# Substitutions in a minibinder designed against a bacterial cytidine deaminase

The surface covered by this 89-residue minibinder comprised part of a helix and several nearby loops of a bacterial cytidine deaminase, with arginines lying beside small and hydrophobic residues. All structures and binding effects described here were computed, and none was measured in a laboratory.

Target sequence: MSDDTARHAIEPGTGPGATTPWPDGAQVQVLLQAAAAARLRAHAPYSRFRVGAALLDEQGRVHAGCNVENAAYPQGVCAEAGAISAMVLAGGSQIRAVLVLGAGTHLPTPCGGCRQKIREFAAPATPILLADAQQGLRARFTLEQLLPHSFGPDHLVAP

Starting binder: SKIKLKEIKEKLNEISEDYFKKKENFELNVYQFIKENVFKDEKLRKKFVNKLDEKMYYVDYNKSEEEVRKQLKELIDEIIEMLKEFLGL

A model of the two together, with the target as the first chain:
């Protein structure tokens, strides 16, 4: 079993002059604040677990969303989906980074459905940042790490 | 040394006002303040903030400013009472 702590360590960005898919420290702070503001507005009466999400689009804009639970549980909308909807409405078409913010003791990893929704707009190397309101940034993954060998738009192109 | 409860309440009221005046996030700022200034023991801090998060849920930020101000004032009073309990005061 690999040491997940080392793989989940915060990376505030690569050193000076390096190109990286990671948002820089200022961008991480903007994402964190946007996700945190969205989390306050969540509708989560059944689980009482509020989630906020923020994403950075290809134009450098930040979009946010929160989870919206439903009495028919499968009809809930994840925070990431809300943020994607906001991005598309604003004219963005590519996700460069996602930050998911929750609370409590567990990492707020996206569910499988949310990972697939992100995949529609994101390359495999896209960073997925996980934070909680109590501790700040907790971990990062790439989309590929969370959804390996995923089905995407390229699979619908005729041979 | 630990910060006196009066000073903690004053800071929490400042954080509340910063939410309204500066658009700063109340929850993030409270958790950061508690982490930096209130608890040295990480295990005790985590127990406190987990209980606090249950109370944070009941603030409805979609209400009017007047109503949110009332809710935050009540929450701050609850935070102070919780601190008395956790710190044995």
């Amino acid at each position: 079993m690999s040491d997940d702590t080392a793989r989940h360590a915060i990376e505030p960005g690569t050193g000076p002059g390096a190109t990286t898919p990671w948002p820089d420290g200022a961008q991480v702070q903007v994402l964190l604040q946007a996700a945190a503001a969205a989390r306050l507005r969540a509708h989560a009466p059944y689980s009482r677990f509020r989630v906020g999400a923020a994403l950075l689009d290809e134009q450098g804009r930040v979009h946010a969303g929160c989870n919206v639970e439903n009495a028919a549980y499968p009809q809930g909308v994840c925070a990431e989906a809300g943020a994607i909807s906001a991005m598309v409405l604003a004219g963005g078409s590519q996700i460069r980074a996602v930050l998911v913010l929750g609370a409590g003791t567990h990492l707020p990893t996206p569910c499988g459905g949310c990972r697939q929704k992100i995949r529609e707009f994101a390359a495999p190397a896209t960073p997925i940042l996980l934070a909680d309101a109590q501790q700040g940034l907790r971990a990062r993954f790439t989309l590929e790490q969370l959804l390996p060998h995923s089905f995407g738009p390229d699979h619908l192109v005729a041979p | 040394s630990k910060i006196k409860l009066k000073e903690i309440k004053e800071k929490l009221n400042e954080i509340s006002e910063d939410y309204f005046k500066k658009k700063e996030n109340f929850e993030l700022n409270v958790y950061q303040f508690i982490k930096e200034n209130v608890f040295k023991d990480e295990k005790l801090r985590k127990k406190f903030v987990n209980k606090l998060d249950e109370k944070m849920y009941y603030v409805d930020y979609n209400k009017s400013e007047e109503e949110v101000r009332k809710q935050l004032k009540e929450l701050i009073d609850e935070i102070i009472e919780m601190l008395k309990e956790f710190l044995g005061l």

Each mutant was built on and compared with the template, meaning the best design up to that point. All substitutions were in the binder.

## N50Q

Asn50, in binder helix 3, grazed target Gly104, Thr105 and Gln134. With glutamine, computed binding was essentially unchanged, and the template was kept. The longer amide only brushed target Gln134, so one marginal contact apparently replaced another.

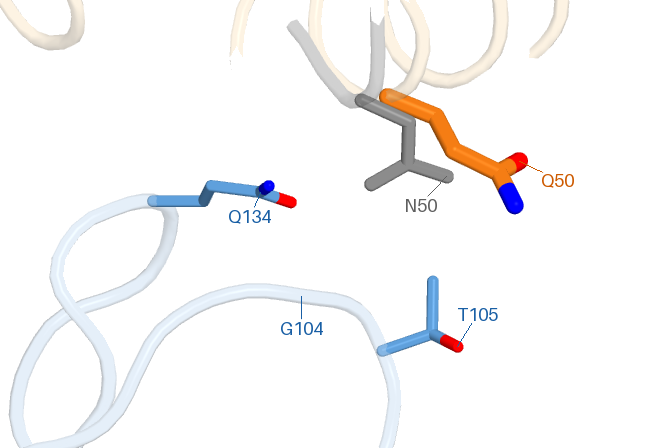
N50Q near target Gly104, Thr105 and Gln134, with the old side chain gray, the new one orange and target residues blue. The close-ups each come from a single predicted structure, whose polar contacts are dashed; the description keeps to bonds found in a majority of the models.

## V59D/Y61I

In a binder loop, Val59 lightly touched target Arg50 and Tyr61 rested on target Leu40. The mutant was inferior by the score and had no reliable pose. Losing the aromatic cover on Leu40 may have mattered, as may the added charge.

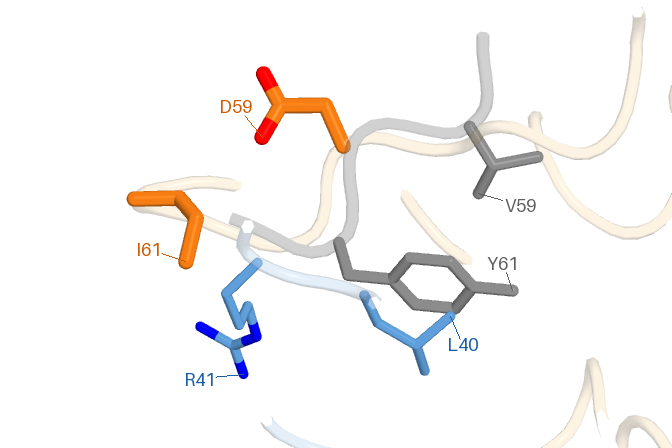
V59D/Y61I laid onto the template's pose, near target Leu40 and Arg41.

## L28Y

Leu28, in binder helix 2, packed against target Ala36 and Ala133. Tyrosine lowered computed binding, and the binder could not be placed with confidence. The ring was probably too bulky for this snug nonpolar site.

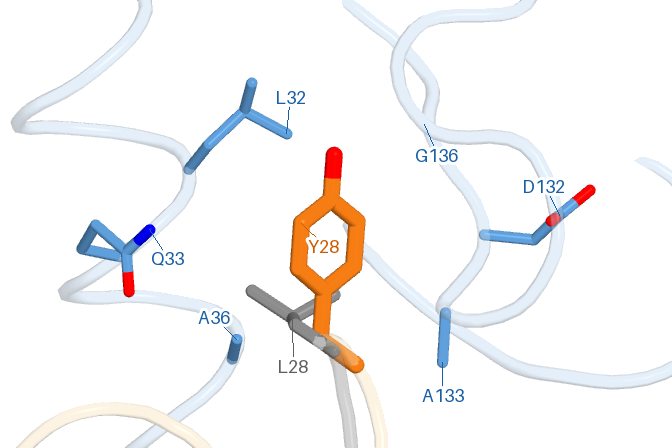
L28Y among target Leu32, Gln33, Ala36 and Ala133.

## E27S/Y57F

Glu27, in binder helix 2, formed salt bridges with target Arg39 and Arg50 and touched Leu40. Tyr57, in helix 3, hydrogen-bonded to the target's Ala44 backbone and lay against Arg48 and Arg50. Computed binding went down, leaving the pose uncertain. Removing the carboxylate was a plausible cause, although the tyrosine hydroxyl disappeared with it.

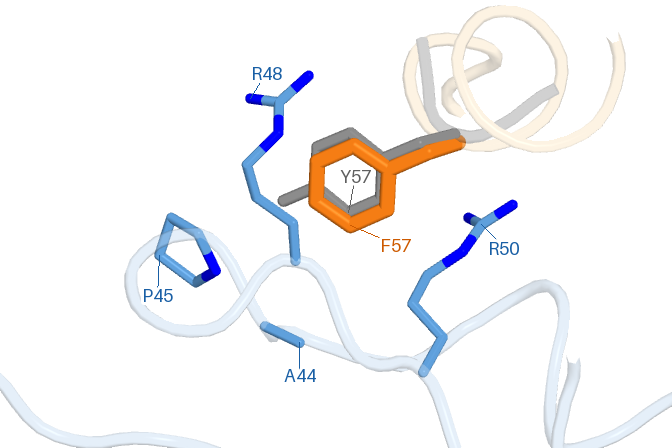
Y57F beside target Ala44, Arg48 and Arg50.

## E27K/V49Y

This mutant reversed the charge of Glu27, the partner of two target arginines, and enlarged Val49, which touched target Gln134 from helix 3. By the score it was inferior. No dependable pose emerged, possibly because the arginines repelled lysine, though the tyrosine could also have interfered.

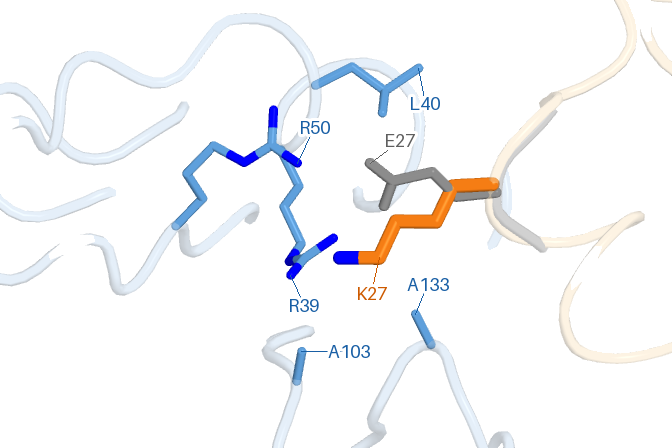
E27K laid onto the template's pose, near target Arg39 and Arg50.

## Y57N

Asparagine replaced Tyr57, whose ring lay against target Ala44, Arg48 and Arg50. Computed binding rose sharply, and the mutant became the template.

Asn57 hydrogen-bonded to target Arg39, Arg50 and the Arg48 backbone, while still packing on Arg48. Binder Tyr58 lost its hydrogen bond to Arg48, but binder Asn25 gained contact with target Leu40, and Asn62 bonded to the target's Arg41 backbone. A compact amide, able to donate and accept hydrogen bonds, seemingly suited this polar site better than a large ring.

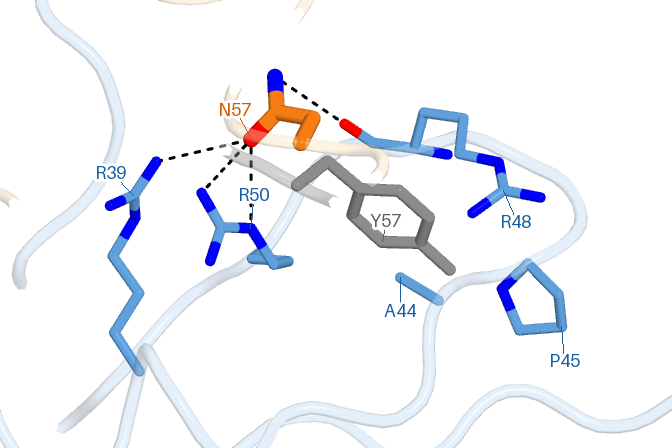
Y57N with target Arg39, Ala44, Arg48 and Arg50.

## E27R/V49A

Glu27, bridging target Arg39 and Arg50, became arginine, while Val49, against target Gln134, shrank to alanine. The result was greatly inferior by the score, with no trustworthy pose. Charge repulsion was again a likely contributor, but the effect of alanine was not isolated.

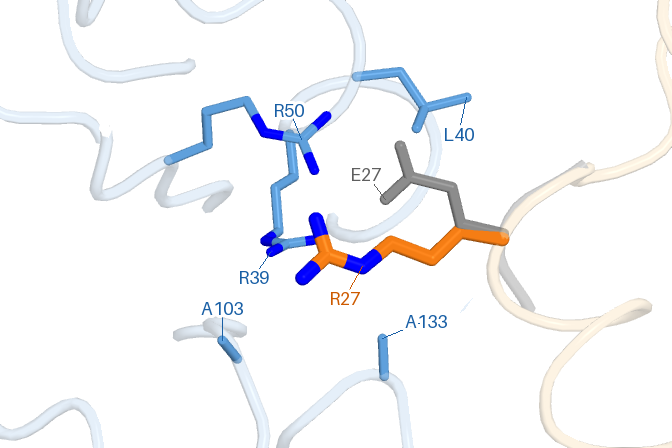
E27R laid onto the template's pose, near target Arg39 and Arg50.

## M56R/N57D

The backbone of binder Met56 hydrogen-bonded to target Arg50, and Asn57 engaged target Arg39, Arg48 and Arg50. Computed binding fell steeply, and the pose became unreliable. Aspartate cannot donate a side-chain hydrogen bond to a backbone carbonyl, and the new arginine added positive charge near a basic patch; either could have been responsible.

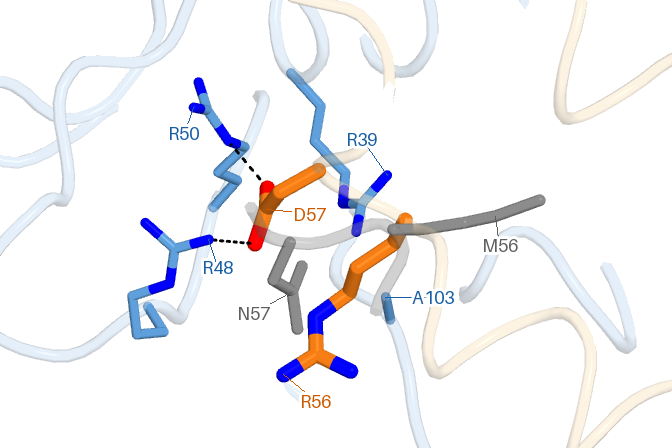
M56R/N57D near target Arg39, Arg48 and Arg50.

## N62L

Asn62, in a binder loop, hydrogen-bonded to both the backbone and side chain of target Arg41. The leucine mutant proved inferior by the score. Leu62 packed against target Arg41 and His43, and binder Asn25 touched target Ala36, but binder Asp53 lost its salt bridge to target Arg39. The new packing apparently could not replace the polar bonds.

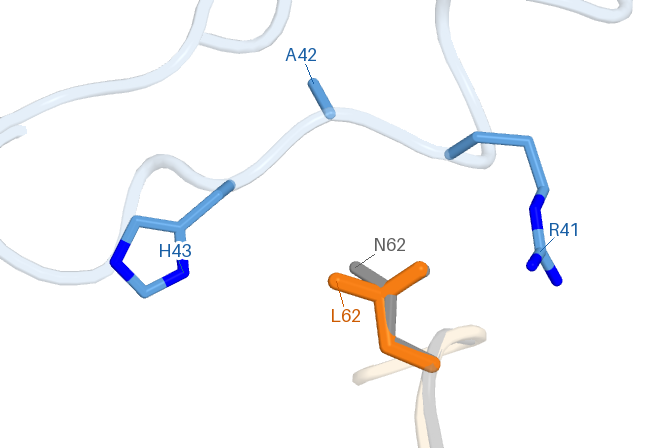
N62L near target Arg41 and His43, with the old binder laid onto the new pose.

## D53E

Asp53, in binder helix 3, paired with target Arg39 and touched Ala103. Lengthening it by one methylene raised computed binding, and this mutant became the template. Glu53 kept both contacts and added hydrogen bonds to the target's Gly104 backbone and Gln134, which binder Asn50 now also bonded. The extra reach probably let one carboxylate link several parts of the target.

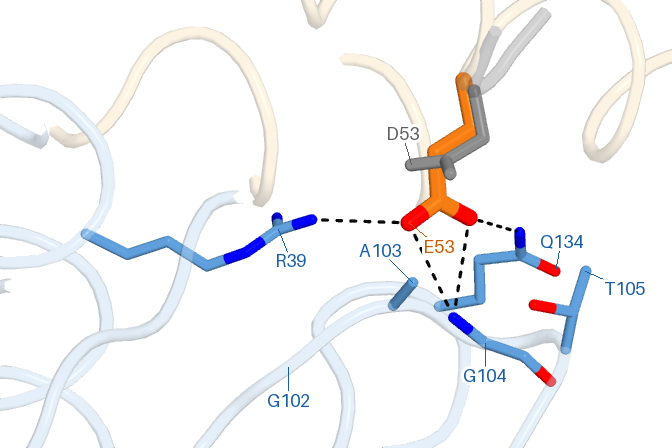
D53E with target Arg39, Ala103, Gly104 and Gln134.

## L28K/E53Q

Leu28 lay on the two target alanines, while Glu53 linked target Arg39, Gly104 and Gln134. Substituting both gave a far inferior mutant by the score. Lys28 made no stable contact. Gln53 bonded to target Gln134 and the Ala103 backbone but formed no salt bridge, and binder Asn50 released Gln134. Lost packing and lost charge could each have contributed.

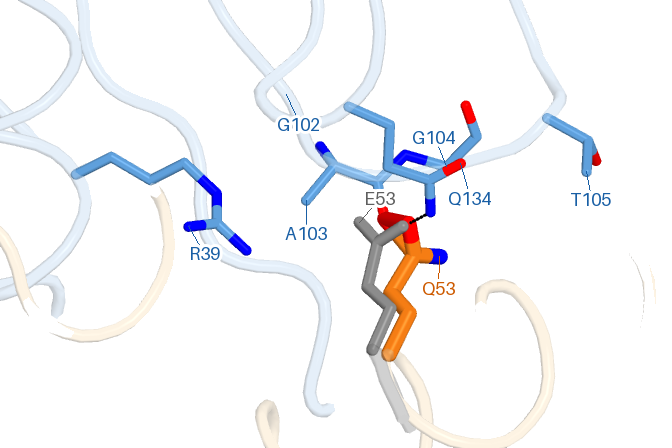
E53Q with target Arg39, Ala103, Gly104 and Gln134.

## Y31N/E53W

Tyr31, in binder helix 2, covered target Ala133 and Gln134, and Glu53 held its salt bridge to target Arg39. Computed binding dropped heavily. Asn31 touched only Gln134, while Trp53 packed against target Arg39, Ala103 and Ala133 without polar bonds. Binder Asn57 regained a bond to Arg39 but lost those to target Arg48 and Arg50, suggesting that the disruption spread along the interface.

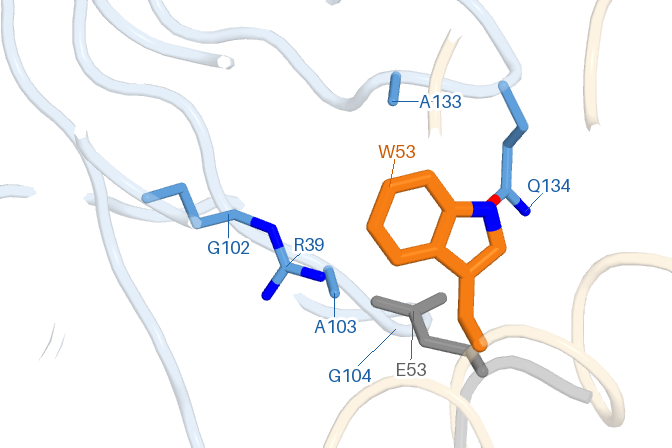
E53W among target Arg39, Ala103, Ala133 and Gln134.

## L28K

Here Leu28, which contacted target Ala36 and Ala133, was changed alone. By the score, the mutant was far inferior. Lys28 again found no lasting contact, presumably because this nonpolar patch offered its charge no partner. This substitution was thus sufficient for a large loss, leaving the effect of E53Q unresolved.

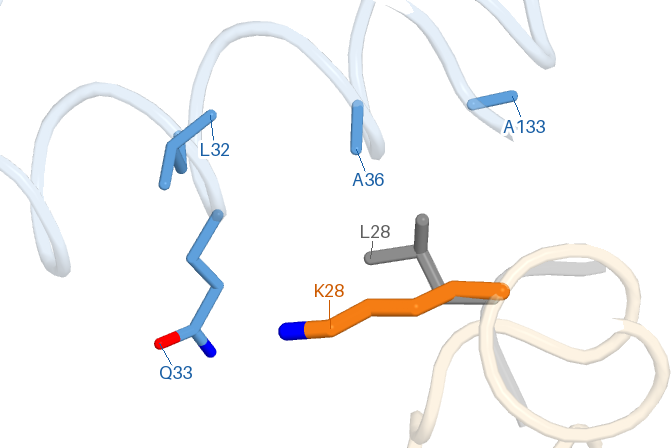
L28K near target Leu32, Ala36 and Ala133.

## V49D/N50D

Binder Val49 packed against target Gln134, and Asn50 hydrogen-bonded to it. The double aspartate mutant was superior by the score and became the template.

Asp49 and Asp50 preserved those contacts, and Asp50 also touched target Thr105. Binder Lys46 gained hydrogen bonds to the target's Gly104 backbone and Gln134. The carboxylates, about one helical turn from Lys46, may have oriented it, although neither substitution was tested alone.

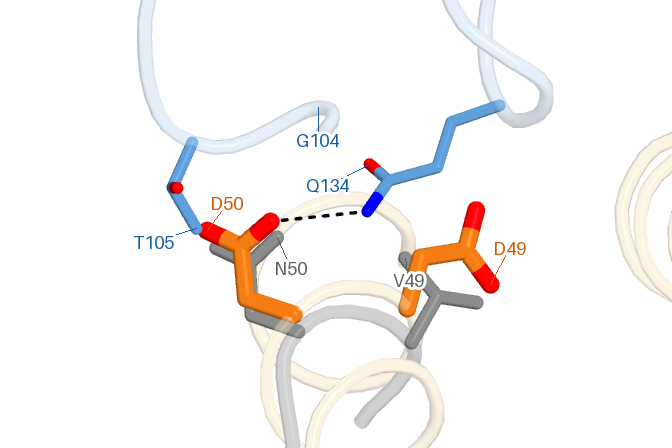
V49D/N50D beside target Gly104, Thr105 and Gln134.

## E53D

Glu53, which reached target Arg39, Ala103, Gly104 and Gln134, was returned to aspartate. Computed binding declined. Asp53 retained only the salt bridge, and binder Lys46 and Asp50 lost their hydrogen bonds to the target. With charge unchanged, side-chain length appeared to sustain the surrounding network.

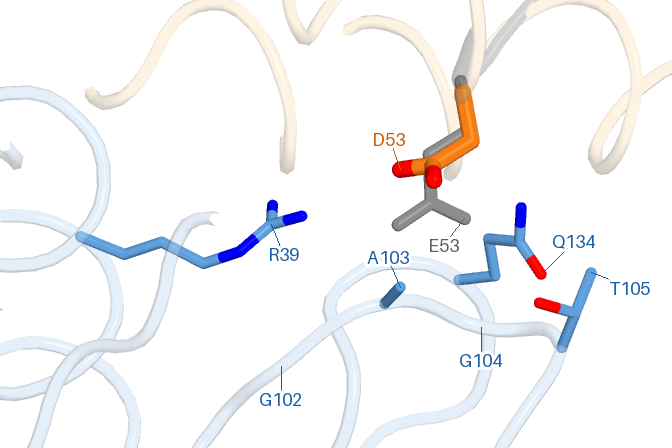
E53D with target Arg39, Gly104 and Gln134.

## E53L/Y61R

These substitutions removed Glu53 from its polar network and Tyr61 from target Leu40. The score placed the mutant far below the template, and no convincing pose was found. Leucine could not reproduce the glutamate's bonds, and arginine brought charge to a hydrophobic contact, so both may have been costly.

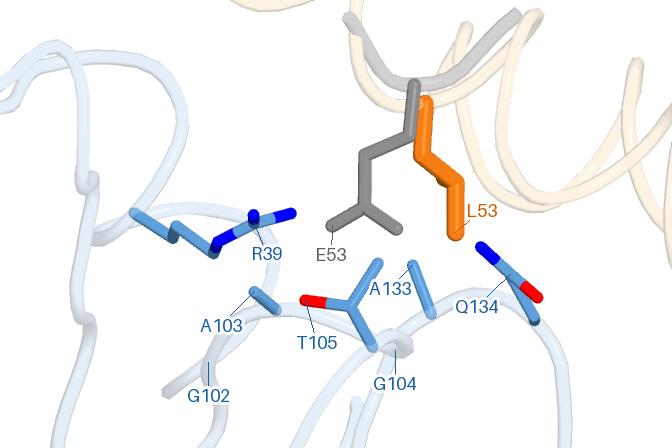
E53L laid onto the template's pose, near target Arg39, Gly104 and Gln134.

## V30T/I79T

Neither Val30, in binder helix 2, nor Ile79, in helix 4, had a persistent target contact. Computed binding stayed about level, and the template was retained. Both threonines also remained off the interface, which probably explained the tolerance.

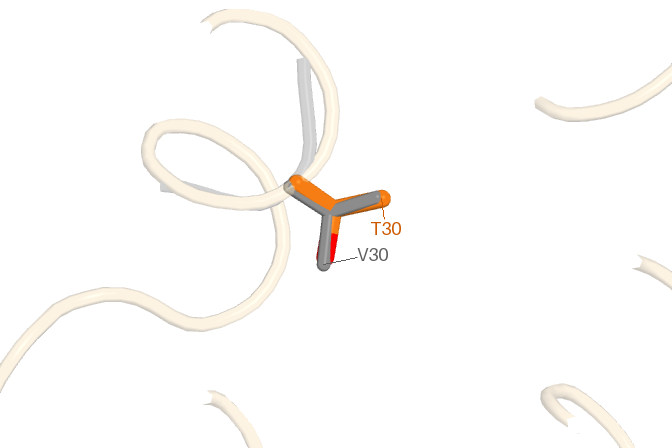
V30T, with no target residue close enough to be drawn.

## D50V

Binder Asp50 touched target Thr105 and hydrogen-bonded to Gln134. Valine was inferior by the score. It kept the Thr105 contact but lost the bond, while binder Lys46 lost both its bonds and Glu53 left target Ala103. A new bond from binder Tyr31 to Gln134 apparently did not compensate, suggesting that Asp50 helped organize its neighbours.

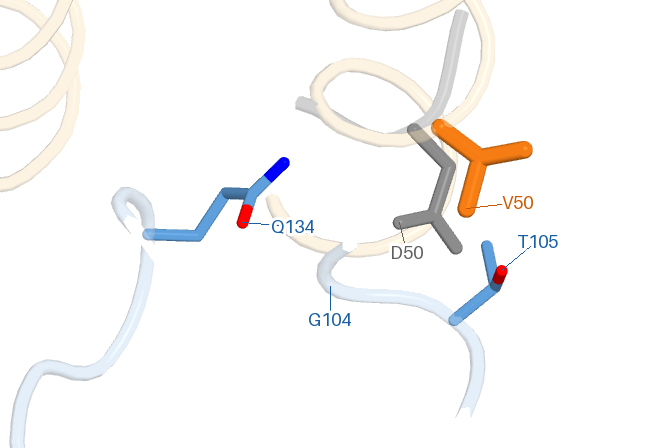
D50V beside target Gly104, Thr105 and Gln134.

## The final design

The best design combined Y57N, D53E and V49D/N50D. It was far superior to the starting binder by the score, and its predicted interface was confident.

Final binder: SKIKLKEIKEKLNEISEDYFKKKENFELNVYQFIKENVFKDEKLRKKFDDKLEEKMNYVDYNKSEEEVRKQLKELIDEIIEMLKEFLGL

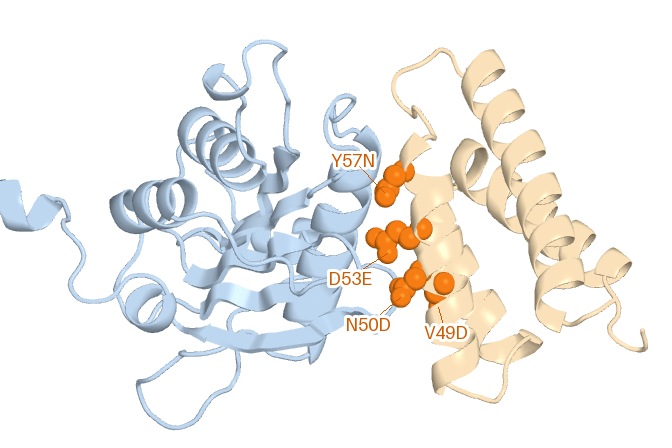
The final complex, with the target pale blue, the binder pale orange and side chains differing from the start as orange spheres.

## What the target wanted from a binder

At the target's arginines, the predictions favored acidic and compact polar partners: binder Glu27 for Arg39 and Arg50, Asn57 for Arg48 and Arg50, and Asn62 for Arg41. They favored glutamate over aspartate at position 53, where it linked target Arg39 to Gly104 and Gln134, alongside binder Lys46, Asp49 and Asp50.

On the nonpolar patches, the predictions favored Leu28 against target Leu32, Ala36 and Ala133. Binder Tyr31 covered target Ala133 and Gln134, and Tyr61 covered Leu40, but these two, like Glu27, were changed only in pairs, so their individual importance was less certain.

The predictions argued against tyrosine or lysine at binder position 28, tyrosine at 57, and hydrophobic replacements at 50 or 62. Double mutants also cautioned against removing the negative charge at 27 or 53 and adding positive charge near the target's arginines.